The target is the Lipid/polyisoprenoid-binding YceI-like domain-containing protein from Brevundimonas.

Target sequence: MHTRFLIAAALVAGLAVASCERTSGPPGTPAPAAYTHAVTTDISGYYMPADPVRIGDWSLDHVFIGQASEFQTWEGGARSETFAPVMLQFDDASSPMAATDPGEAHSVTARVLPTRYEVTDTAVIFEGRSPELGRVVFDGRLDPDALATSRRTLGGGDGAVMTGTLTADGRTVRDVGLRWWMGD

Starting minibinder: MLSREEEAELAFEALRARYREFIAIKRAWGQAPSPDMLEAFRRARRKIAEKYGLDPDDPRFFAPAR

Here is the predicted structure of the unmutated complex.
């Protein structure tokens, strides 16, 4: 019972060696999967900040969560370089505007794909890497009842359905609130 | 309770209201809408039109009712 967390936390990689004596018991526990989901409701869609979220010149535009089949495809190993079931999109707010249909948008954006995620009906944990933003980490909590209401009203409710902490470009923003904006 | 046509009109009105709110919020923040979000609105419009058997390019769905 004594040094349990020390040994489990420090020596995970399948060590069969006693350190400070009583290491792990049997051969080490398999490492957690890098990508997991346990979602029982439809949480797919585009989640937009309720208030501006800026990290330097970068502005968080949305968090995207895909449908169940996209999680299954990704976790099965068929991984696109441009699309994932969880992604964060940032705009460089200092970049010039460029014409789009139907209007104008910032010409420089960053779409961050995951190197790790854990997604449930109540949690959205994301880690990714971007040449523009370095290591990006989002640790979010999802309110299933608020989300269900927002989806039923086509986003008519104004309150955040997800709240979390964002780290990017070596900076951390706490209390990020996200509204469900529309489905995928 | 509502007719199929009335349901379609409410869905399009809701989408137009979301789009206007989205643009207004981005303007208030001094930001432009992202391309991904603009495309998401276009897809949503197409999905509503398909659900109700309507032409997604029907002018009624691009302008406010008078």
């Amino acid at each position: 019972m004594h040094t349990r967390f020390l040994i489990a936390a420090a020596l995970v990689a399948g060590l069969a060696v006693a350190s400070c004596e009583r290491t792990s018991g049997p051969p080490g526990t398999p490492a957690p999967a890098a990508y997991t989901h346990a979602v029982t409701t439809d949480i797919s869609g585009y989640y937009m900040p309720a208030d501006p979220v800026r990290i330097g010149d970068w502005s968080l535009d949305h968090v995207f969560i895909g449908q169940a089949s996209e999680f299954q495809t990704w976790e099965g190993g068929a991984r696109s370089e441009t699309f994932a079931p969880v992604m964060l999109q940032f705009d460089d707010a200092s970049s010039p505007m460029a014409a789009t249909d139907p209007g104008e948008a910032h010409s420089v954006t960053a779409r961050v794909l995951p190197t790790r995620y854990e997604v449930t009906d109540t949690a959205v944990i994301f880690e990714g890497r971007s040449p523009e933003l370095g290591r990006v980490v989002f640790d979010g909590r999802l309110d299933p009842d608020a989300l269900a209401t927002s989806r039923r009203t086509l986003g008519g409710g104004d309150g955040a359905v997800m709240t979390g902490t964002l780290t990017a470009d070596g900076r951390t923003v706490r209390d990020v609130g996200l509204r469900w904006w529309m489905g995928d | 309770m509502l007719s199929r046509e009335e349901e379609a009109e409410l869905a399009f009105e809701a989408l137009r209201a979301r789009y206007r709110e989205f643009i207004a919020i981005k303007r208030a923040w001094g930001q432009a809408p992202s391309p991904d979000m603009l495309e998401a609105f276009r897809r949503a419009r197409r999905k509503i039109a398909e659900k109700y058997g309507l032409d997604p390019d029907d002018p009624r769905f691009f302008a406010p009712a008078r």

All structures and binding effects here are predictions, not measurements, and may be mistaken.

## Round 1: A loop glycine

What does G30L do in the loop after the binder's first helix?

The modelled interface deteriorates sharply. G30 has no steady target contact, and the variant cannot be placed reliably, so contacts do not explain the result. The starting design remains the parent, the best design so far.

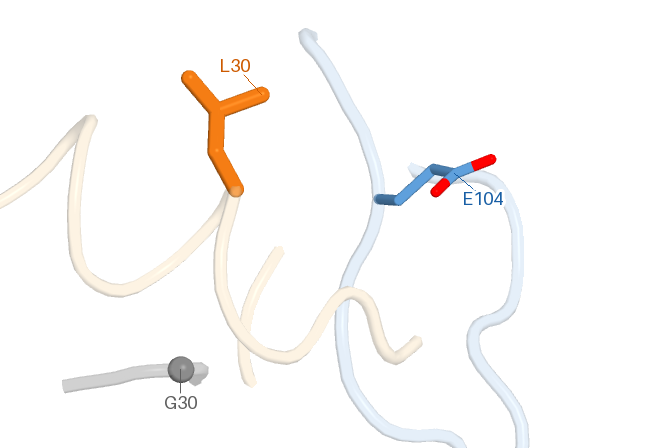
G30L is overlaid on the parent's pose near target E104, with the old residue gray, the new one orange and the target blue. In every panel, a dashed line is a polar contact in that particular model; the discussion ignores those that don't recur across predictions.

## Round 2: Arginine to a ring

How does R18F fare in helix 1?

It makes the modelled interface deteriorate severely. Binder R18 lies against target G155 and W181 and hydrogen-bonds to the G155 backbone, despite the nearby positive charge of target R179. Phenylalanine's side chain cannot donate that bond, which may matter, though the variant has no dependable pose to inspect.

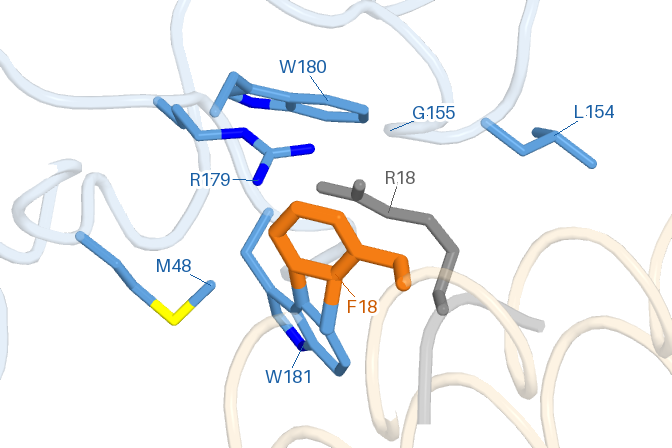
R18F is shown with target M48, L154, G155, R179, W180 and W181.

## Round 3: Methionine to an amide

What follows from M37Q in helix 2?

The modelled interface deteriorates, and the swap is dropped. Binder M37 nestles against target Y46, H62 and W181. Glutamine keeps Y46 and hydrogen-bonds to target D61 and H62, but gives up W181. Binder S34 also loses target D61, and binder A32 loses target M97. This aromatic patch seems to favor nonpolar packing over added hydrogen bonds.

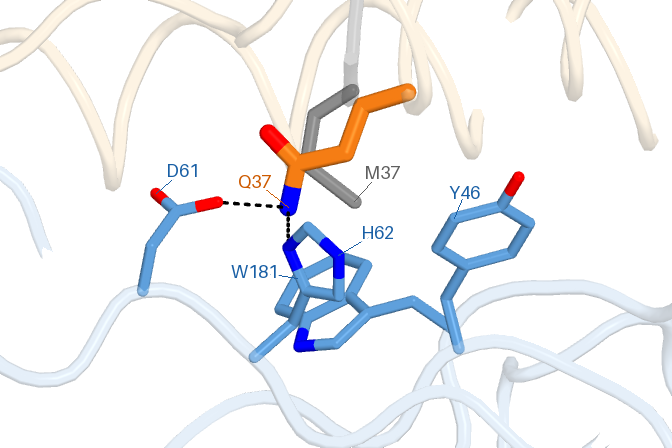
M37Q appears among target Y46, D61, H62 and W181.

## Round 4: Arginine to methionine

What if R18M puts a flexible, uncharged chain in helix 1?

Here the modelled interface deteriorates, though less than with phenylalanine, and the parent stays. No trustworthy pose emerges. Both replacements remove the like charge near target R179, so arginine's reach and its bond to the target's G155 backbone probably outweigh any repulsion.

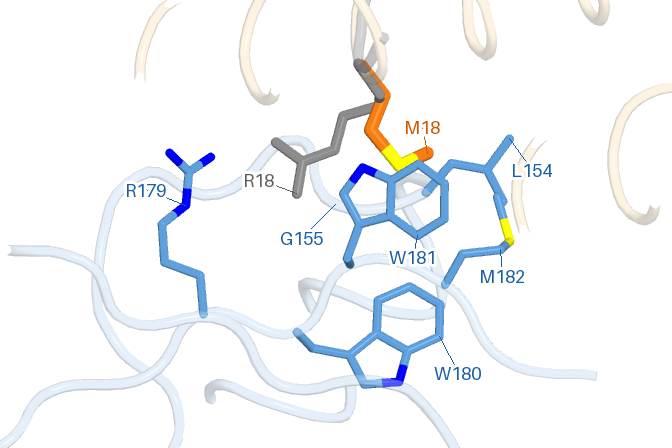
R18M is drawn with target L154, G155 and R179 through M182.

## Round 5: An acid in the loop

How does the design respond to S34D, just before helix 2?

The modelled interface improves, and this variant becomes the parent. Binder S34 touches and hydrogen-bonds to target D61. Aspartate instead rests against target H62 and hydrogen-bonds to target Q89, while binder D36 gains contact with target Y46.

The new arrangement apparently outweighs having a negative charge close to D61, as well as the contacts that binder Q31, A32 and P35 lose with target S59, M97 and A105, respectively.

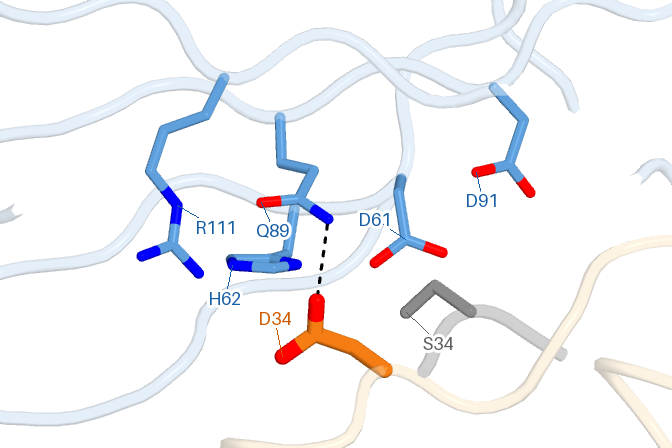
S34D is shown with target D61, H62, Q89, D91 and R111.

## Round 6: Isoleucine 23

Does I23V, in helix 1, make a difference?

The modelled interface is essentially unchanged, and the parent keeps isoleucine. Binder I23 touches target P102, whereas the shorter valine has no steady partner. That contact seems to contribute little.

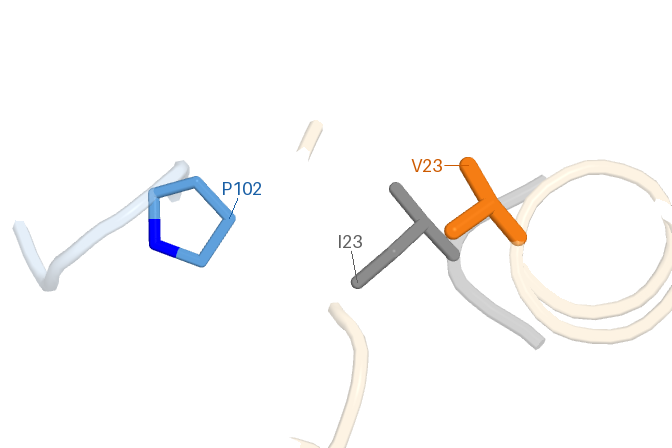
I23V appears beside target P102.

## Round 7: Tryptophan to arginine

What comes of W29R at the end of helix 1?

The modelled interface holds about level, so the swap is not kept. Binder W29 lies across target P49, A50, D51 and P52, while arginine hydrogen-bonds to the backbone of P49 and A50. Binder R18 also gains packing against target L154, and binder Q31 reaches target D61 and the L60 backbone. Polar contacts appear able to stand in for the ring's packing on this target loop.

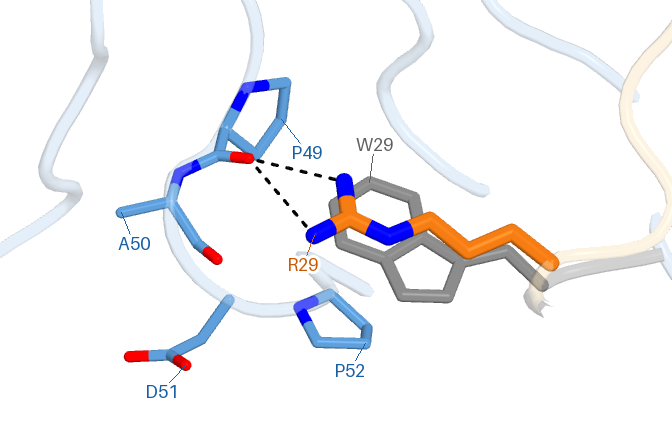
W29R is shown along target P49, A50, D51 and P52.

## Round 8: The tail

What does A65E do near the binder's C-terminus?

It leaves the modelled interface much as it was. Neither alanine nor glutamate makes lasting contact with the target, so the added charge presumably has little to act on. The parent retains A65.

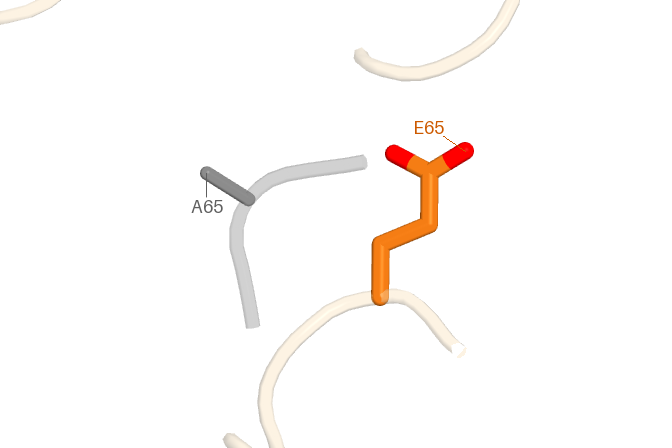
A65E is shown with the parent overlaid on the new pose and no target residue close enough to draw.

## Round 9: Both helices and the loop

How does F22M+K26H+Q31I+A40G turn out?

The modelled interface deteriorates greatly, and the variant has no reliable placement. In the parent, F22 sits against target M48 and W181, and K26 touches M48 and forms a salt bridge with target D61. Binder Q31 meets target D91, and binder A40 meets target Y46 and M182.

Losing an aromatic ring, replacing a charged lysine or putting glycine in a helix could each hurt, but no single swap can be blamed. None is kept.

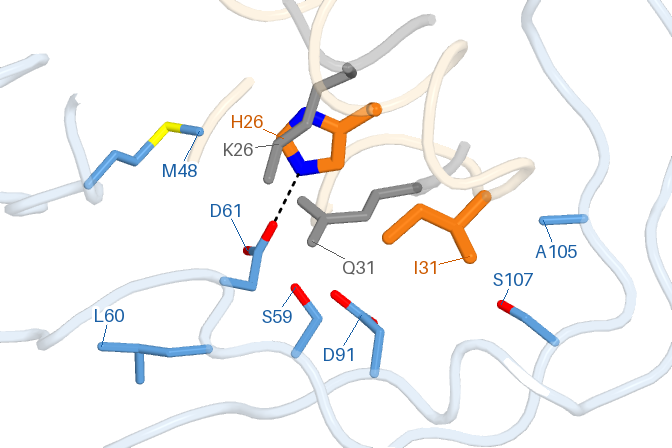
Q31I and K26H are drawn with target residues including M48, S59, D61 and D91.

## Round 10: Tryptophan to threonine

What happens when W29T shortens the last side chain of helix 1?

The modelled interface deteriorates steeply, so W29 stays. Of the target stretch from P49 to P52 that tryptophan covers, threonine touches only D51. Target W181 also loses binder I25 while gaining binder F41. Since arginine is tolerated, position 29 probably needs reach more than aromaticity. Threonine's branching may also suit the helix poorly.

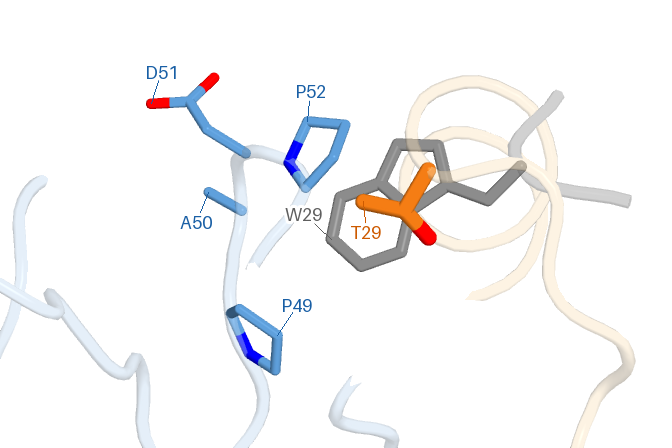
W29T appears with target P49, A50, D51 and P52.

## Round 11: Nonpolar replacements

What is the effect of R18M+Q31M+D36A+A40L, spread over both helices and the loop?

Together they make the modelled interface deteriorate badly, and all are discarded. The variant's pose is uncertain. The swaps remove the R18 side chain, which bonds to the target backbone at L154, G155 and W180, and the D36 salt bridge to target R111. They also alter Q31 beside target D91 and enlarge A40 beside target Y46 and M182. R18M is unfavorable alone in the starting design, but its share here is unknown.

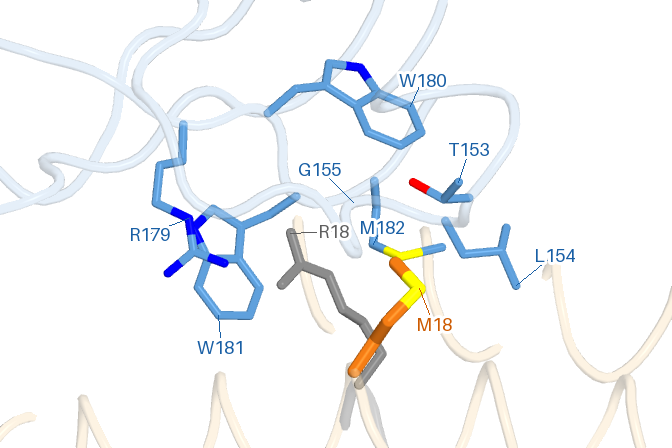
R18M is overlaid on the parent's pose near target T153 through G155 and R179 through M182.

## Round 12: Isoleucine 48

Where does I48V, in helix 2, take the design?

The modelled interface improves, making this the new parent. Binder I48 has no steady target contact, and valine only grazes target L154. Elsewhere, target W181 gains a backbone hydrogen bond with binder M37 and packing from binder F41, while losing binder E21 and I25. Binder W29 lets go of target A50.

The smaller side chain may let the helices settle differently around W181, since its own contact hardly explains the gain.

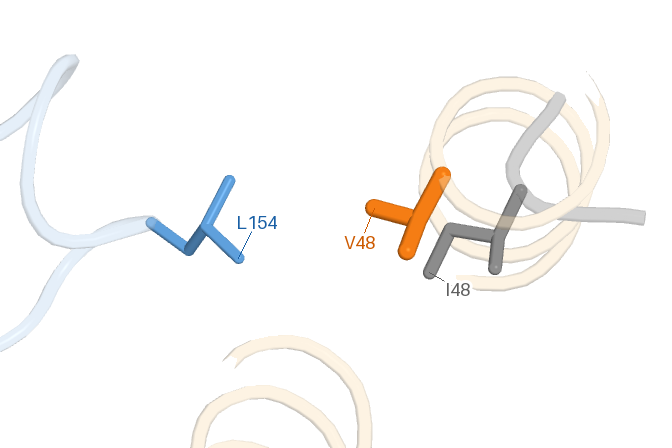
I48V is shown near target L154.

## Round 13: Alanine to tyrosine

How does A40Y play out in helix 2?

The modelled interface deteriorates markedly, and alanine stays. Binder A40 rests on target Y46 and M182. Tyrosine keeps both and adds target F64 and G183, and binder E21 and I25 regain target W181. However, I25 loses target M48, and binder D36 loses Y46. The bulky ring may shift a close fit, so touching more of the target need not help.

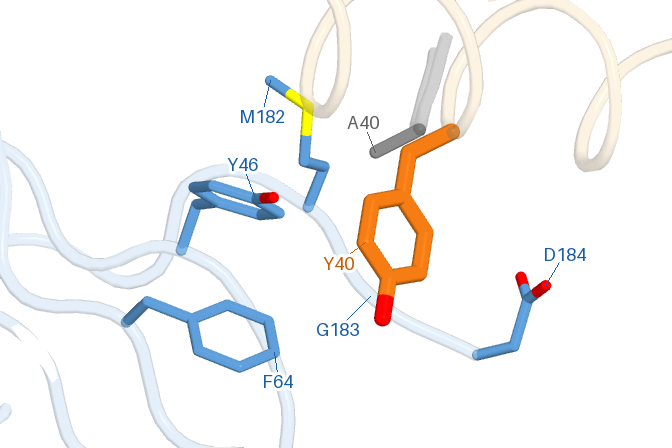
A40Y appears among target Y46, F64, M182, G183 and D184.

## Round 14: Charge and size

What does L15Y+E21D+K26E+A40T do across the two helices?

The modelled interface deteriorates heavily, with no credible pose, and the parent stands. Its L15 touches target L154 and its A40 touches target Y46 and M182, and both are replaced by larger residues. E21D shortens the acid that pairs with target R179, while K26E turns the salt-bridge partner of target D61 into a like charge. That reversal is a plausible cause, but it is not tested alone.

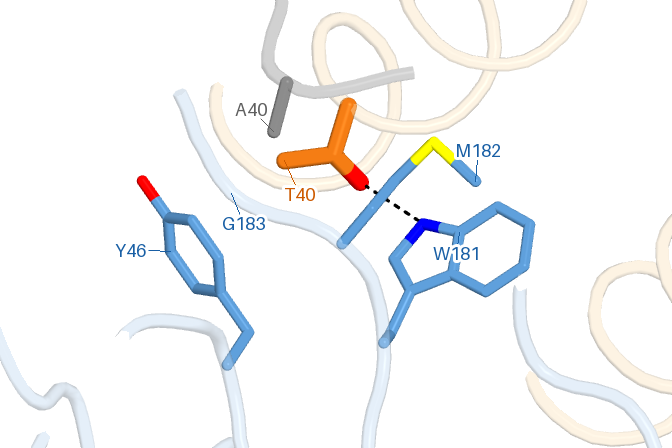
A40T is drawn with target Y46, W181, M182 and G183.

## Round 15: Proline in the loop

What results from D34P, just ahead of helix 2?

The swap makes the modelled interface deteriorate sharply, so D34 remains. Proline keeps contact with target H62 and adds target Y46, but lacks aspartate's hydrogen bond to target Q89. Binder R18, M37 and A40 also lose interactions with target W180, W181 and M182, respectively. Removing the like charge near target D61 seems not to repay the missing bond or the stiffer backbone.

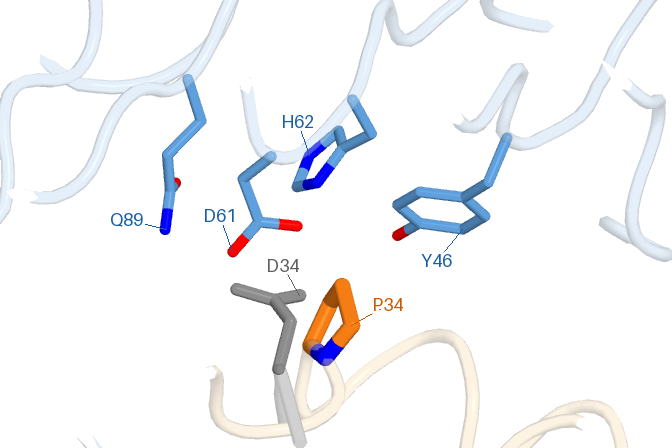
D34P is shown with target Y46, D61, H62 and Q89.

## Round 16: Around the turn and in helix 2

How does I25L+W29R+G30L+A49G compare with the parent?

The modelled interface improves, and all four swaps are carried forward. Where binder W29 lies on target P49, D51 and P52, arginine keeps P52 and hydrogen-bonds to the target backbone at P49 and A50. Binder L30 retains glycine's backbone bond with target H106 and adds nonpolar packing against target M97.

Binder L25 only brushes target M48, which I25 packs against, and binder position 49 has no steady contact before or after. Binder A14 gains target L154, R18 shifts from target W180 to W181 and M182, and binder M37 loses its backbone bond with W181.

No single swap earns the credit. In earlier parents, W29R alone is neutral and G30L alone is strongly unfavorable, which suggests that their effects depend on the surrounding sequence.

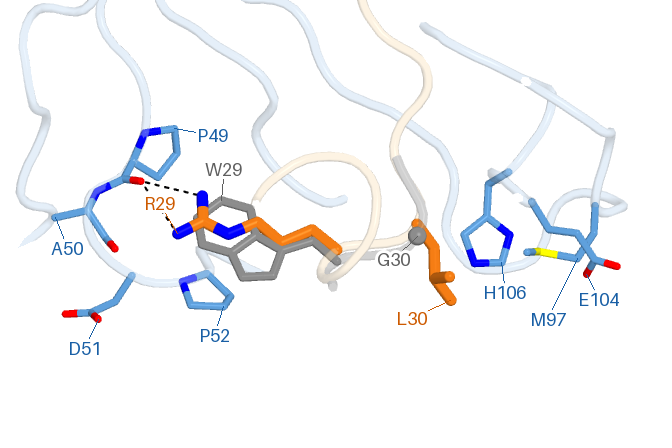
W29R and G30L appear with target P49 through P52, M97, E104 and H106.

## The resulting design

The best design is S34D+I48V+I25L+W29R+G30L+A49G. Its modelled interface improves greatly over the start and is predicted with confidence.

Final sequence: MLSREEEAELAFEALRARYREFIALKRARLQAPDPDMLEAFRRARRKVGEKYGLDPDDPRFFAPAR

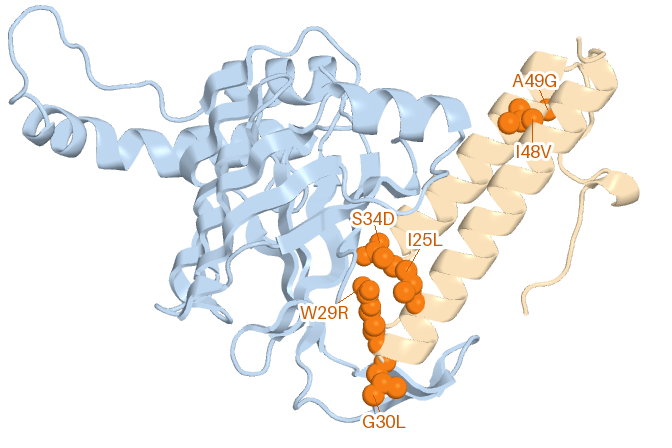
The whole complex shows the target in pale blue and the binder in pale orange, with side chains changed from the start as orange spheres.

## What this target wants

The predictions favor a nonpolar center, with binder F22, M37 and F41 together covering target Y46, M48, H62 and W181. Beside it, they favor a small alanine at binder position 40 and, perhaps indirectly, valine over isoleucine at 48.

Around that center, they favor arginine at 18 for the target backbone near G155, aspartate at 34 for target Q89, and a long side chain, tryptophan or arginine, at 29 for the target loop from P49 to P52. Binder E21, K26 and D36 form salt bridges with target R179, D61 and R111, respectively, though none is tested separately.

The predictions argue against glutamine at binder position 37, a bulky ring at 40, threonine at 29, proline at 34 and nonpolar replacements for R18. Leucine at 30 is supported only in combination with other swaps.